# Substitutions in a minibinder against a phosphate-binding protein

The target is a phosphate ABC transporter substrate-binding protein from Alteromonadales, possibly a single domain of it.

Target sequence: MLVSIGVSASVYATHDDVVIVAHYQQGELKLTKSEISNLFMGGVLKHGLTPVALPPENLTRVLFNTKVIGLTESRIQSYWAQMRFSGRKKPPQEFKTEAELLQYIEQTPGTIAYLSAKTEIPEQLIKVYSTVQF

Starting binder sequence: DEEEEDGGSSSYVKRVLKRFRRRLKRALSELYDEYEEKNDDDDDDDGEEYFRDIEKVAKKMIKEFKKIIKKNGISRKNPEVKRSMRFLLLLAQ

Predicted structure:
Amino acid sequence: MLVSIGVSASVYATHDDVVIVAHYQQGELKLTKSEISNLFMGGVLKHGLTPVALPPENLTRVLFNTKVIGLTESRIQSYWAQMRFSGRKKPPQEFKTEAELLQYIEQTPGTIAYLSAKTEIPEQLIKVYSTVQF
Amino acid sequence: DEEEEDGGSSSYVKRVLKRFRRRLKRALSELYDEYEEKNDDDDDDDGEEYFRDIEKVAKKMIKEFKKIIKKNGISRKNPEVKRSMRFLLLLAQ
């Protein structure tokens, strides 16, 4: 661990990454950061994907909000409070843990979620976006 | 329990706050509509301006809400007051 500082730093930076996975049965799919942000903020994409989420205190959610959407948790909650107040949109369904969320999307075609980049991705799911750098 | 106060306090509080909520809804809707219009070009700067403007409006509306509550002698413990303040604080951060 202390032998190679440069290599160790690169490995630890990868641990702060998220992946976006979908249960999508129509072949390959890649989404842009903008498309993912729009979808998770209540927009609609032509692929008919339904976003699901983790709760506000979850670290993977914090990383997703900051790295992909570019908003703080407080601004995300403010946005959805406004949507509810105006009757415009509903937030994604929340699952208590990454394991529960993963189990749900494995069994539910047409769903999309963010996960820690360290999570093993089952064969039924495809990775449509990643914050991992090459 | 709120209905046991003078003049049916739950209905009274809702009537007093109705104009305030209508103004708040209009202001927030105008900001959102402007945000949706600009967001067509996928510019992150538009999002920052929107949230900053929401926070500013919320802070201003908190001050007005407090004045209305005090002027009309409405209890801070009233459930409608608590709900409205919680919403405003969430918008302001």
């Amino acid at each position: 661990m202390l032998v190679s500082i440069g290599v160790s730093a690169s490995v630890y930076a990868t641990h702060d990454d998220v992946v976006i996975v979908a249960h999508y049965q129509q072949g390959e799919l890649k989404l842009t950061k903008s498309e993912i942000s729009n979808l998770f903020m209540g927009g609609v994409l032509k692929h008919g994907l339904t976003p699901v989420a983790l709760p506000p205190e979850n670290l993977t959610r914090v990383l997703f909000n900051t790295k992909v959407i570019g908003l703080t948790e407080s601004r995300i909650q403010s946005y959805w409070a406004q949507m509810r107040f105006s009757g415009r949109k509903k937030p994604p369904q929340e699952f208590k843990t990454e394991a529960e969320l993963l189990q749900y999307i494995e069994q539910t075609p047409g769903t999309i979620a963010y996960l820690s980049a360290k999570t093993e991705i089952p064969e039924q799911l495809i990775k449509v976006y990643s914050t991992v750098q090459f | 329990d709120e209905e046991e106060e003078d003049g049916g306090s739950s209905s009274y509080v809702k009537r007093v706050l109705k104009r305030f909520r209508r103004r708040l809804k209009r202001a927030l809707s105008e900001l959102y509509d402007e945000y949706e219009e600009k967001n067509d070009d996928d510019d992150d700067d538009d999002g920052e301006e929107y949230f900053r403007d929401i926070e500013k409006v919320a802070k201003k509306m908190i001050k007005e809400f407090k004045k209305i509550i005090k002027k009309n002698g409405i209890s801070r413990k009233n459930p409608e007051v608590k709900r409205s303040m919680r919403f405003l604080l969430l918008l302001a951060q």

The site centers on a target helix carrying Arg75, Ser78, Tyr79, Ala81, Gln82, Met83, Phe85 and Ser86, with Leu71 and Arg88 in neighboring loops. The 93-residue binder meets it with three helices. Every structure and effect reported here is computed, not measured. Each candidate alters the baseline, the best binder so far, and is compared with it.

## 1. Phe87His

After Phe87His, the binder is predicted to show a large loss in affinity. Phe87, in helix 3, rests against target Ala81 and Phe85, whereas the histidine variant cannot be placed reliably. A smaller, more polar ring probably suits this nonpolar patch poorly.

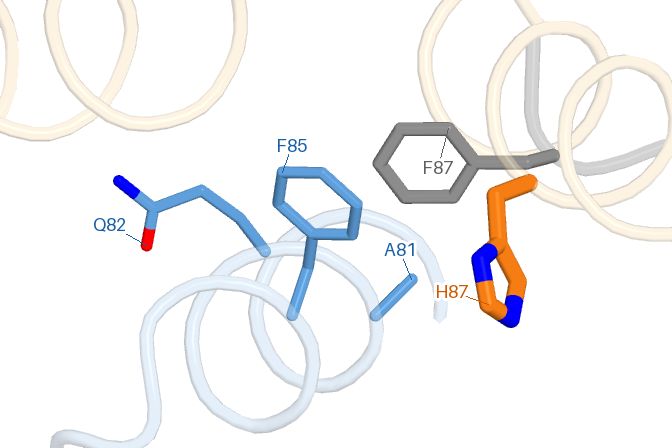
Phe87His beside target Ala81, Gln82 and Phe85, with the old side chain gray, the new one orange and target residues blue. Dashes in these pictures mark polar contacts in a single prediction; a bond that most other predictions lack is treated as absent in the text.

## 2. Tyr50Val, Phe87Met, Leu90Gln

The Tyr50Val, Phe87Met, Leu90Gln variant is expected to bind much less tightly. In the baseline, Tyr50 in helix 2 hydrogen-bonds to target Gln82, and Leu90 in helix 3 lies against target Gln77 and Ala81. The variant yields no dependable pose. Removing the Phe87 ring is a plausible cause, though not isolated here.

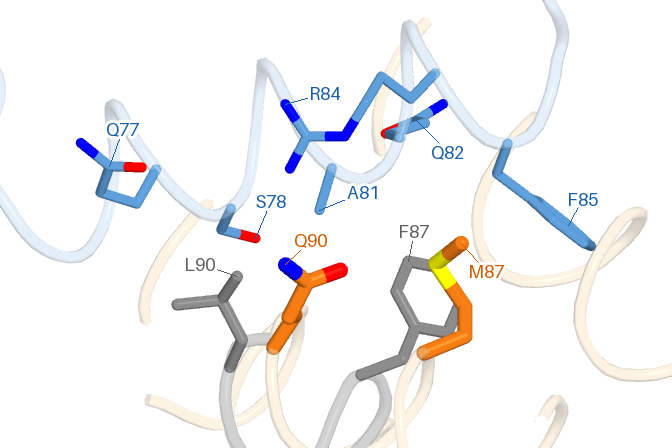
Leu90Gln and Phe87Met near target Gln77, Ala81 and Phe85.

## 3. Tyr32Asp, Glu55Tyr, Phe87Met

The predicted affinity conferred by Tyr32Asp, Glu55Tyr and Phe87Met trails far behind the baseline's. Tyr32, in helix 1, contacts target Met83 and Arg88 and hydrogen-bonds to Lys89; Glu55, in helix 2, pairs with target Arg75. With the new pose uncertain, any of the three changes could be responsible.

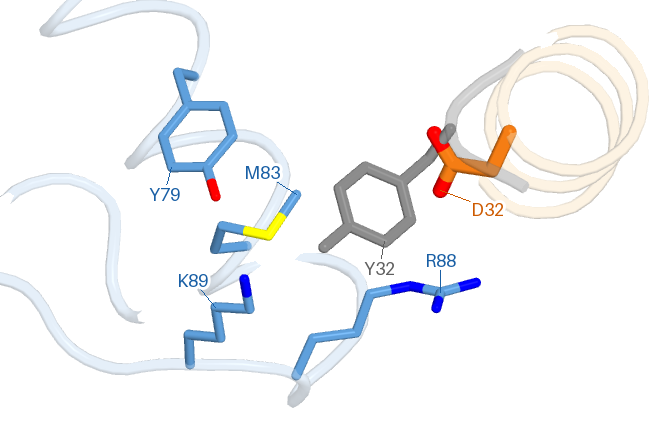
Tyr32Asp overlaid on the baseline pose, near target Tyr79, Met83, Arg88 and Lys89.

## 4. Tyr35Phe

When it comes to Tyr35Phe, modelled binding stays about where it was. Neither ring at this helix 1 position makes lasting contact with the target, so the hydroxyl appears dispensable here. The baseline keeps tyrosine.

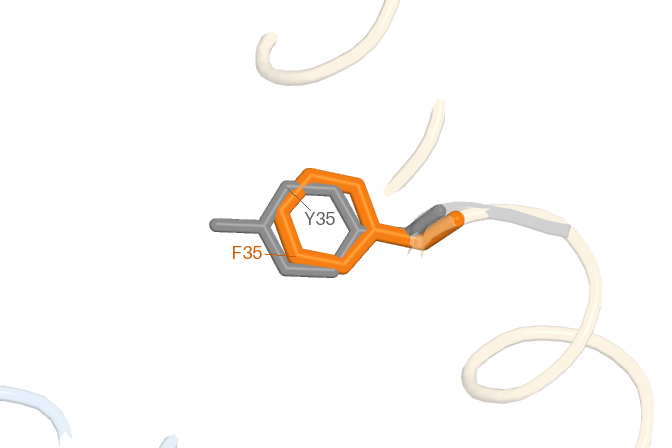
Tyr35Phe, with no target residue close enough to draw.

## 5. Asp41Ala

After Asp41Ala, the binder should show rough parity in predicted affinity. Neither side chain engages the target from this spot in helix 1, which probably explains why the charge matters little. Aspartate stays.

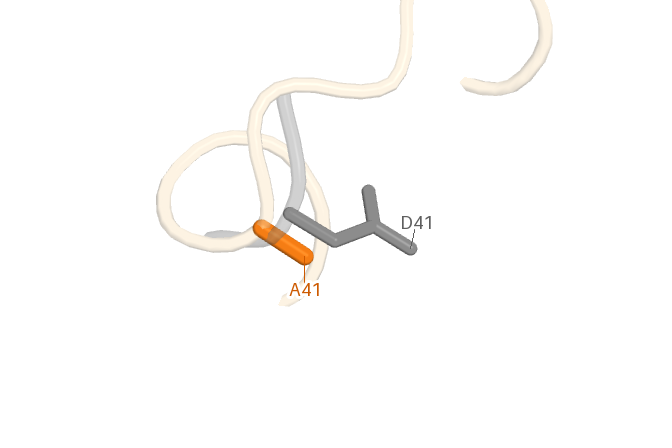
Asp41Ala, with no target residue in drawing range.

## 6. Phe51Leu

The Phe51Leu variant is predicted to bind far less tightly. Phe51, in helix 2, spans target Leu71, Arg75 and Tyr79. Leucine keeps Leu71 and Tyr79 but loses Arg75, and new contacts from binder Leu28 and Tyr50 do not compensate. A broad aromatic face may cover the arginine better than an aliphatic group can.

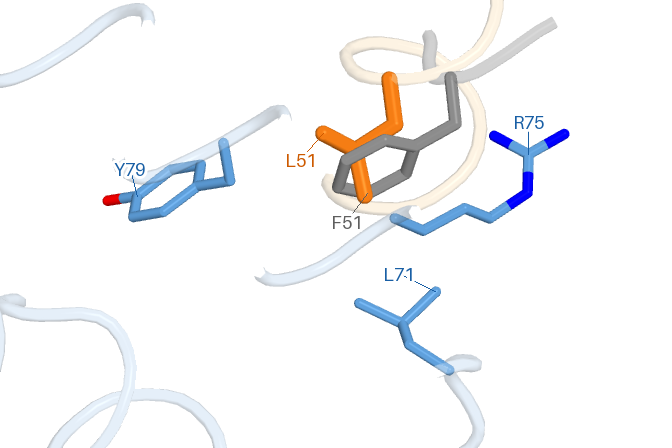
Phe51Leu beside target Leu71, Arg75 and Tyr79.

## 7. Ser29Asp, Glu36Gln, Tyr50Phe, Ile54Arg

The computed affinity conferred by Ser29Asp, Glu36Gln, Tyr50Phe and Ile54Arg exceeds the baseline's. In helix 1, Ser29 only grazes target Arg88, while aspartate forms a salt bridge with it and a hydrogen bond to Ser86. In helix 2, Ile54 simply leans on target Gln82, while arginine hydrogen-bonds to Gln82 and to both the side chain and backbone of Ser78.

Phe50 gives up the tyrosine's bond to target Gln82, Gln36 makes no persistent contact, and binder Glu55 loses its salt bridge. The new polar pairings plausibly outweigh these losses, though the credit cannot be divided. All four substitutions enter the baseline.

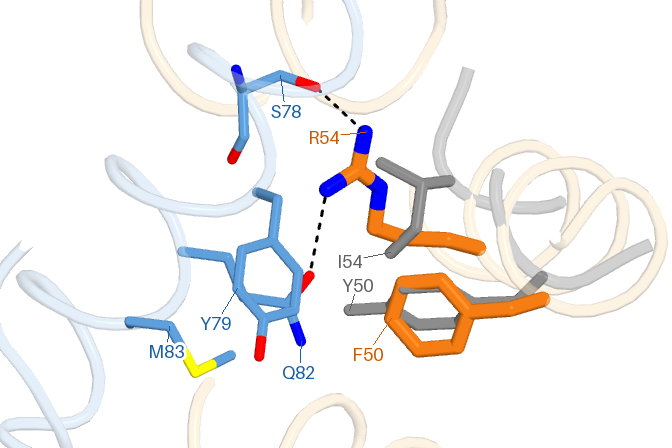
Ile54Arg and Tyr50Phe near target Ser78, Tyr79, Gln82 and Met83.

## 8. Leu24Val, Tyr32Leu, Phe87Gln

With Leu24Val, Tyr32Leu and Phe87Gln, predicted binding gets much worse. Val24 in helix 1 still meets target Phe85. Leu32 adds target Tyr79 and Gln82 but lacks the bond to Lys89. Gln87, however, only brushes target Phe85, and binder Leu28 loses that ring too. Poorer coverage of Phe85 is a likely explanation.

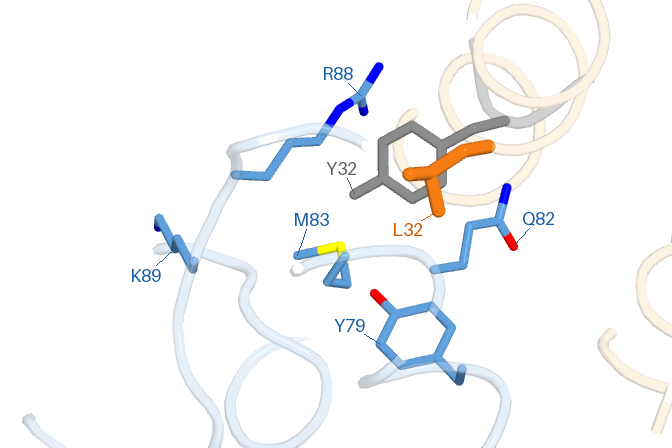
Tyr32Leu among target Tyr79, Gln82, Met83, Arg88 and Lys89.

## 9. Tyr32Val

After Tyr32Val, the binder is expected to gain affinity. Valine retains target Met83 and Arg88 while giving up the bond to Lys89. Further along helix 1, Tyr35 now meets target Tyr79, and Gln36 hydrogen-bonds to target Asn38 and the Met41 backbone. The smaller side chain may let this helix settle closer, although helices 2 and 3 shed some packing. Val32 is carried forward.

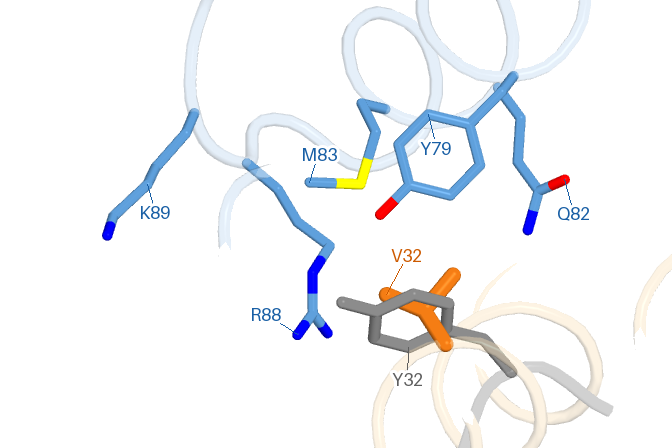
Tyr32Val near target Tyr79, Met83, Arg88 and Lys89.

## 10. Asn39Leu, Asp42Gly, Arg86Lys

The Asn39Leu, Asp42Gly, Arg86Lys variant is modelled as binding more tightly. Asn39, late in helix 1, has no stable partner; leucine nestles against target Ser34, Ser37 and Asn38, and its backbone hydrogen-bonds to Ser34. Binder Asp40 also gains a salt bridge to target Lys46.

Glycine at loop position 42 loses most of the aspartate's contact with target Ser34, and position 86 in helix 3 remains unengaged. The extended helix 1 interface probably explains the gain, and all three substitutions are kept.

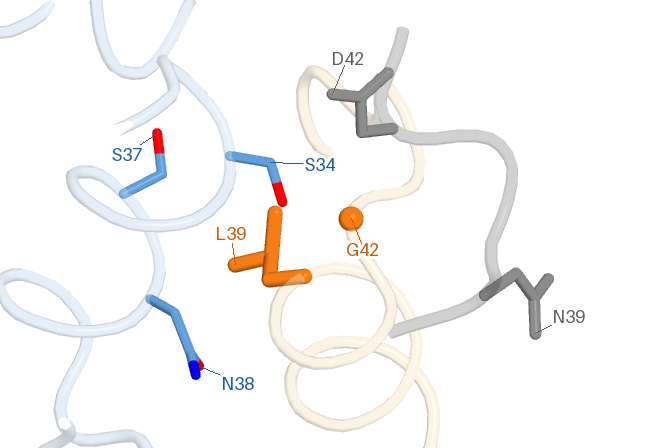
Asn39Leu and Asp42Gly near target Ser34, Ser37 and Asn38, with the old binder overlaid on the new pose.

## 11. Arg21Pro, Leu39Ile, Phe51Val, Phe87Met

The expected affinity conferred by Arg21Pro, Leu39Ile, Phe51Val and Phe87Met falls far below the baseline's. No trustworthy pose emerges. Both interface phenylalanines are gone, and proline, which tends to disrupt helices, replaces a helix 1 residue touching target Phe85. These possible causes cannot be separated.

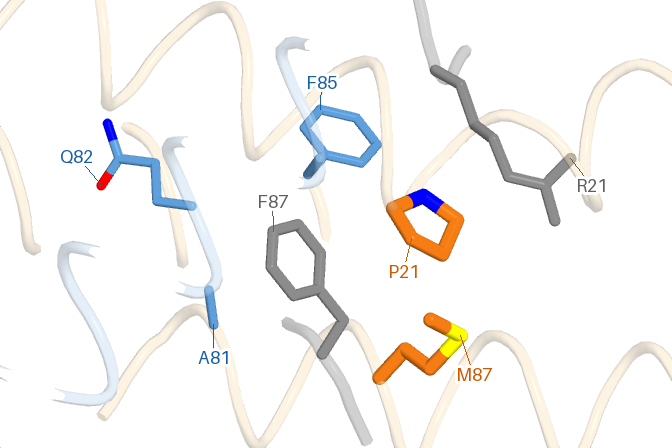
Phe87Met and Arg21Pro overlaid on the baseline pose, near target Ala81, Gln82 and Phe85.

## 12. Glu5Asp, Asp40Gly, Asp44Glu, Asp46Ala

As for Glu5Asp, Asp40Gly, Asp44Glu and Asp46Ala, computed binding is essentially unchanged. Position 5 in helix 1 and loop positions 44 and 46 contribute little contact before or after. Gly40 forfeits the salt bridge to target Lys46, and binder Leu39 loses its backbone bond, suggesting that neither interaction is essential. The baseline stands.

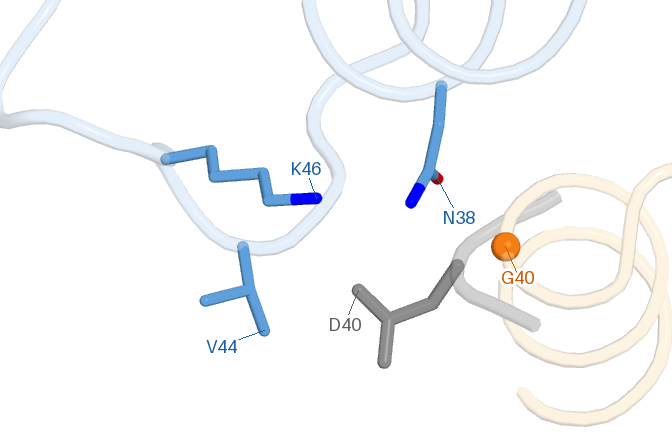
Asp40Gly near target Asn38, Val44 and Lys46.

## 13. Arg54Thr

After Arg54Thr, the binder shows a predicted loss in affinity. Threonine still hydrogen-bonds to target Gln82 but no longer to Ser78, and binder Leu28 loses its backbone bond to Gln82. Arginine's reach and multiple donors seem to matter, so it stays.

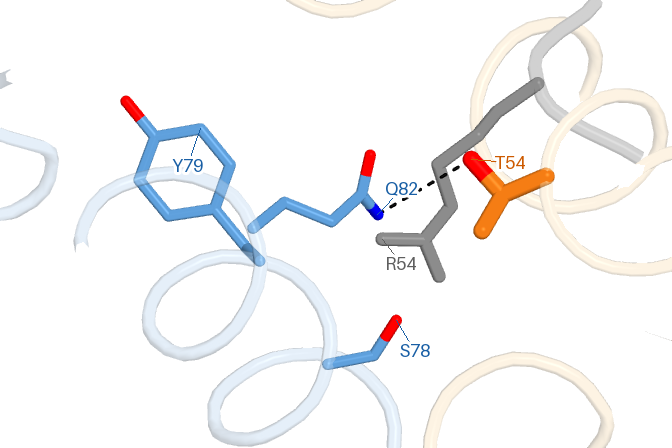
Arg54Thr beside target Ser78, Tyr79 and Gln82.

## 14. Asp29Ser, Asp46Ala, Phe50Tyr, Arg54Glu

The Asp29Ser, Asp46Ala, Phe50Tyr, Arg54Glu variant is expected to bind less tightly. Ser29 trades the salt bridge with target Arg88 and the bond to Ser86 for a backbone bond to Arg88. Glu54 leaves target Ser78 and scarcely reaches Gln82, while Ala46 makes no lasting contact. Tyr50 regains its bond to target Gln82, apparently too little to offset the lost polar pairings.

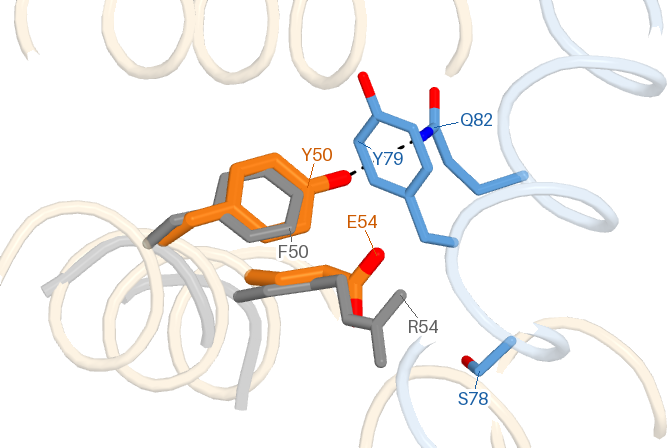
Arg54Glu and Phe50Tyr near target Ser78, Tyr79 and Gln82.

## 15. Arg21Leu, Leu39Ile, Asp46Pro, Phe50Asn

The modelled affinity conferred by Arg21Leu, Leu39Ile, Asp46Pro and Phe50Asn trails the baseline's. Leu21 keeps target Phe85 and Pro46 picks up target Gly70, but Ile39 shifts from target Ser34 and Ser37 toward Met41. Asn50 abandons target Tyr79, and binder Leu28 and Val32 lose target Phe85 and Met83, respectively. Thinner nonpolar packing may account for the decline.

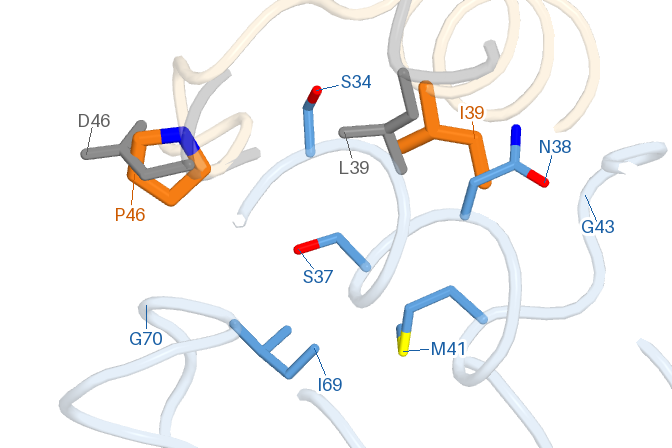
Leu39Ile and Asp46Pro near target Ser34, Asn38, Met41 and Gly70.

## 16. Arg21Tyr, Lys25Gln, Asp43Asn, Phe51Ile

With Arg21Tyr, Lys25Gln, Asp43Asn and Phe51Ile, predicted binding gets far worse. Tyr21 and Gln25 in helix 1 preserve contact with target Phe85, Gln25 adds a bond to the Ser86 backbone, and loop position 43 still just skims target Ser34. Ile51 keeps target Arg75 but loses Leu71. As with leucine, an aliphatic residue seems unable to span both, though other changes may contribute.

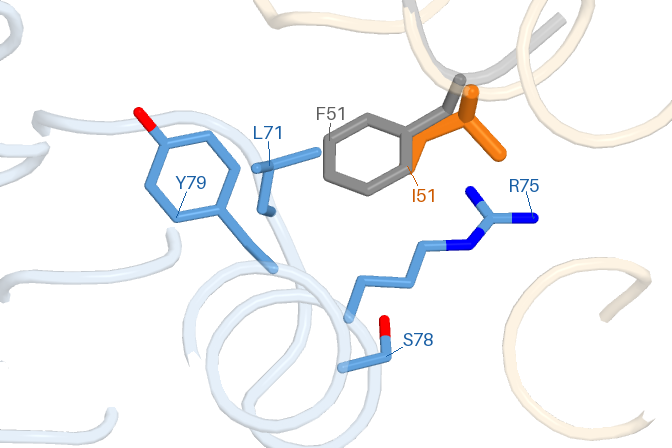
Phe51Ile beside target Leu71, Arg75, Ser78 and Tyr79.

## What this target wants

Candidate 10 is the best design, with a confidently modelled interface and far better predicted binding than the start. It carries Ser29Asp, Tyr32Val, Glu36Gln, Asn39Leu, Asp42Gly, Tyr50Phe, Ile54Arg and Arg86Lys.

Final binder sequence: DEEEEDGGSSSYVKRVLKRFRRRLKRALDELVDEYQEKLDDGDDDDGEEFFRDREKVAKKMIKEFKKIIKKNGISRKNPEVKRSMKFLLLLAQ

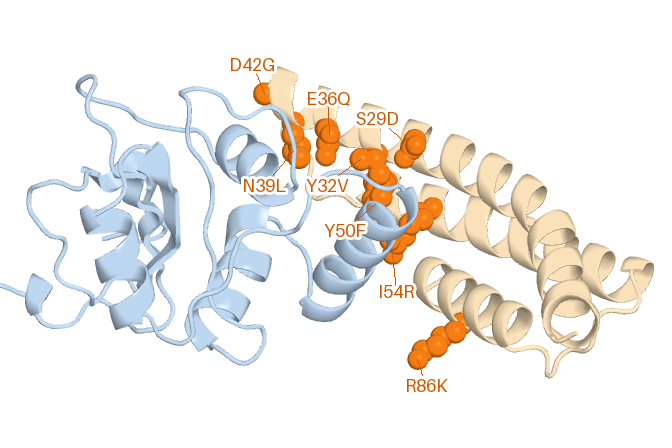
The final complex, with the target pale blue, the binder pale orange and side chains that differ from the start as orange spheres.

The predictions favor phenylalanine at binder position 87, joining Leu24 and Leu28 around target Phe85, and at position 51, across target Leu71 and Arg75. They also favor a long hydrogen-bond donor, arginine, at 54 for target Ser78 and Gln82, and compact, nonpolar valine at 32 against target Met83 and Arg88.

Aspartate at binder position 29 for target Arg88, leucine at 39 for the target's Ser34 to Asn38 stretch, and a ring at 50 for target Tyr79 have less direct support, having been changed only in combinations. Binder positions 5, 40, 41, 44 and 46 appear tolerant.

Above all, the predictions argue against replacing Phe51 or Phe87, since every candidate that does so fares far worse. They also disfavor short or acidic side chains at binder position 54 and a return to bulky tyrosine at 32.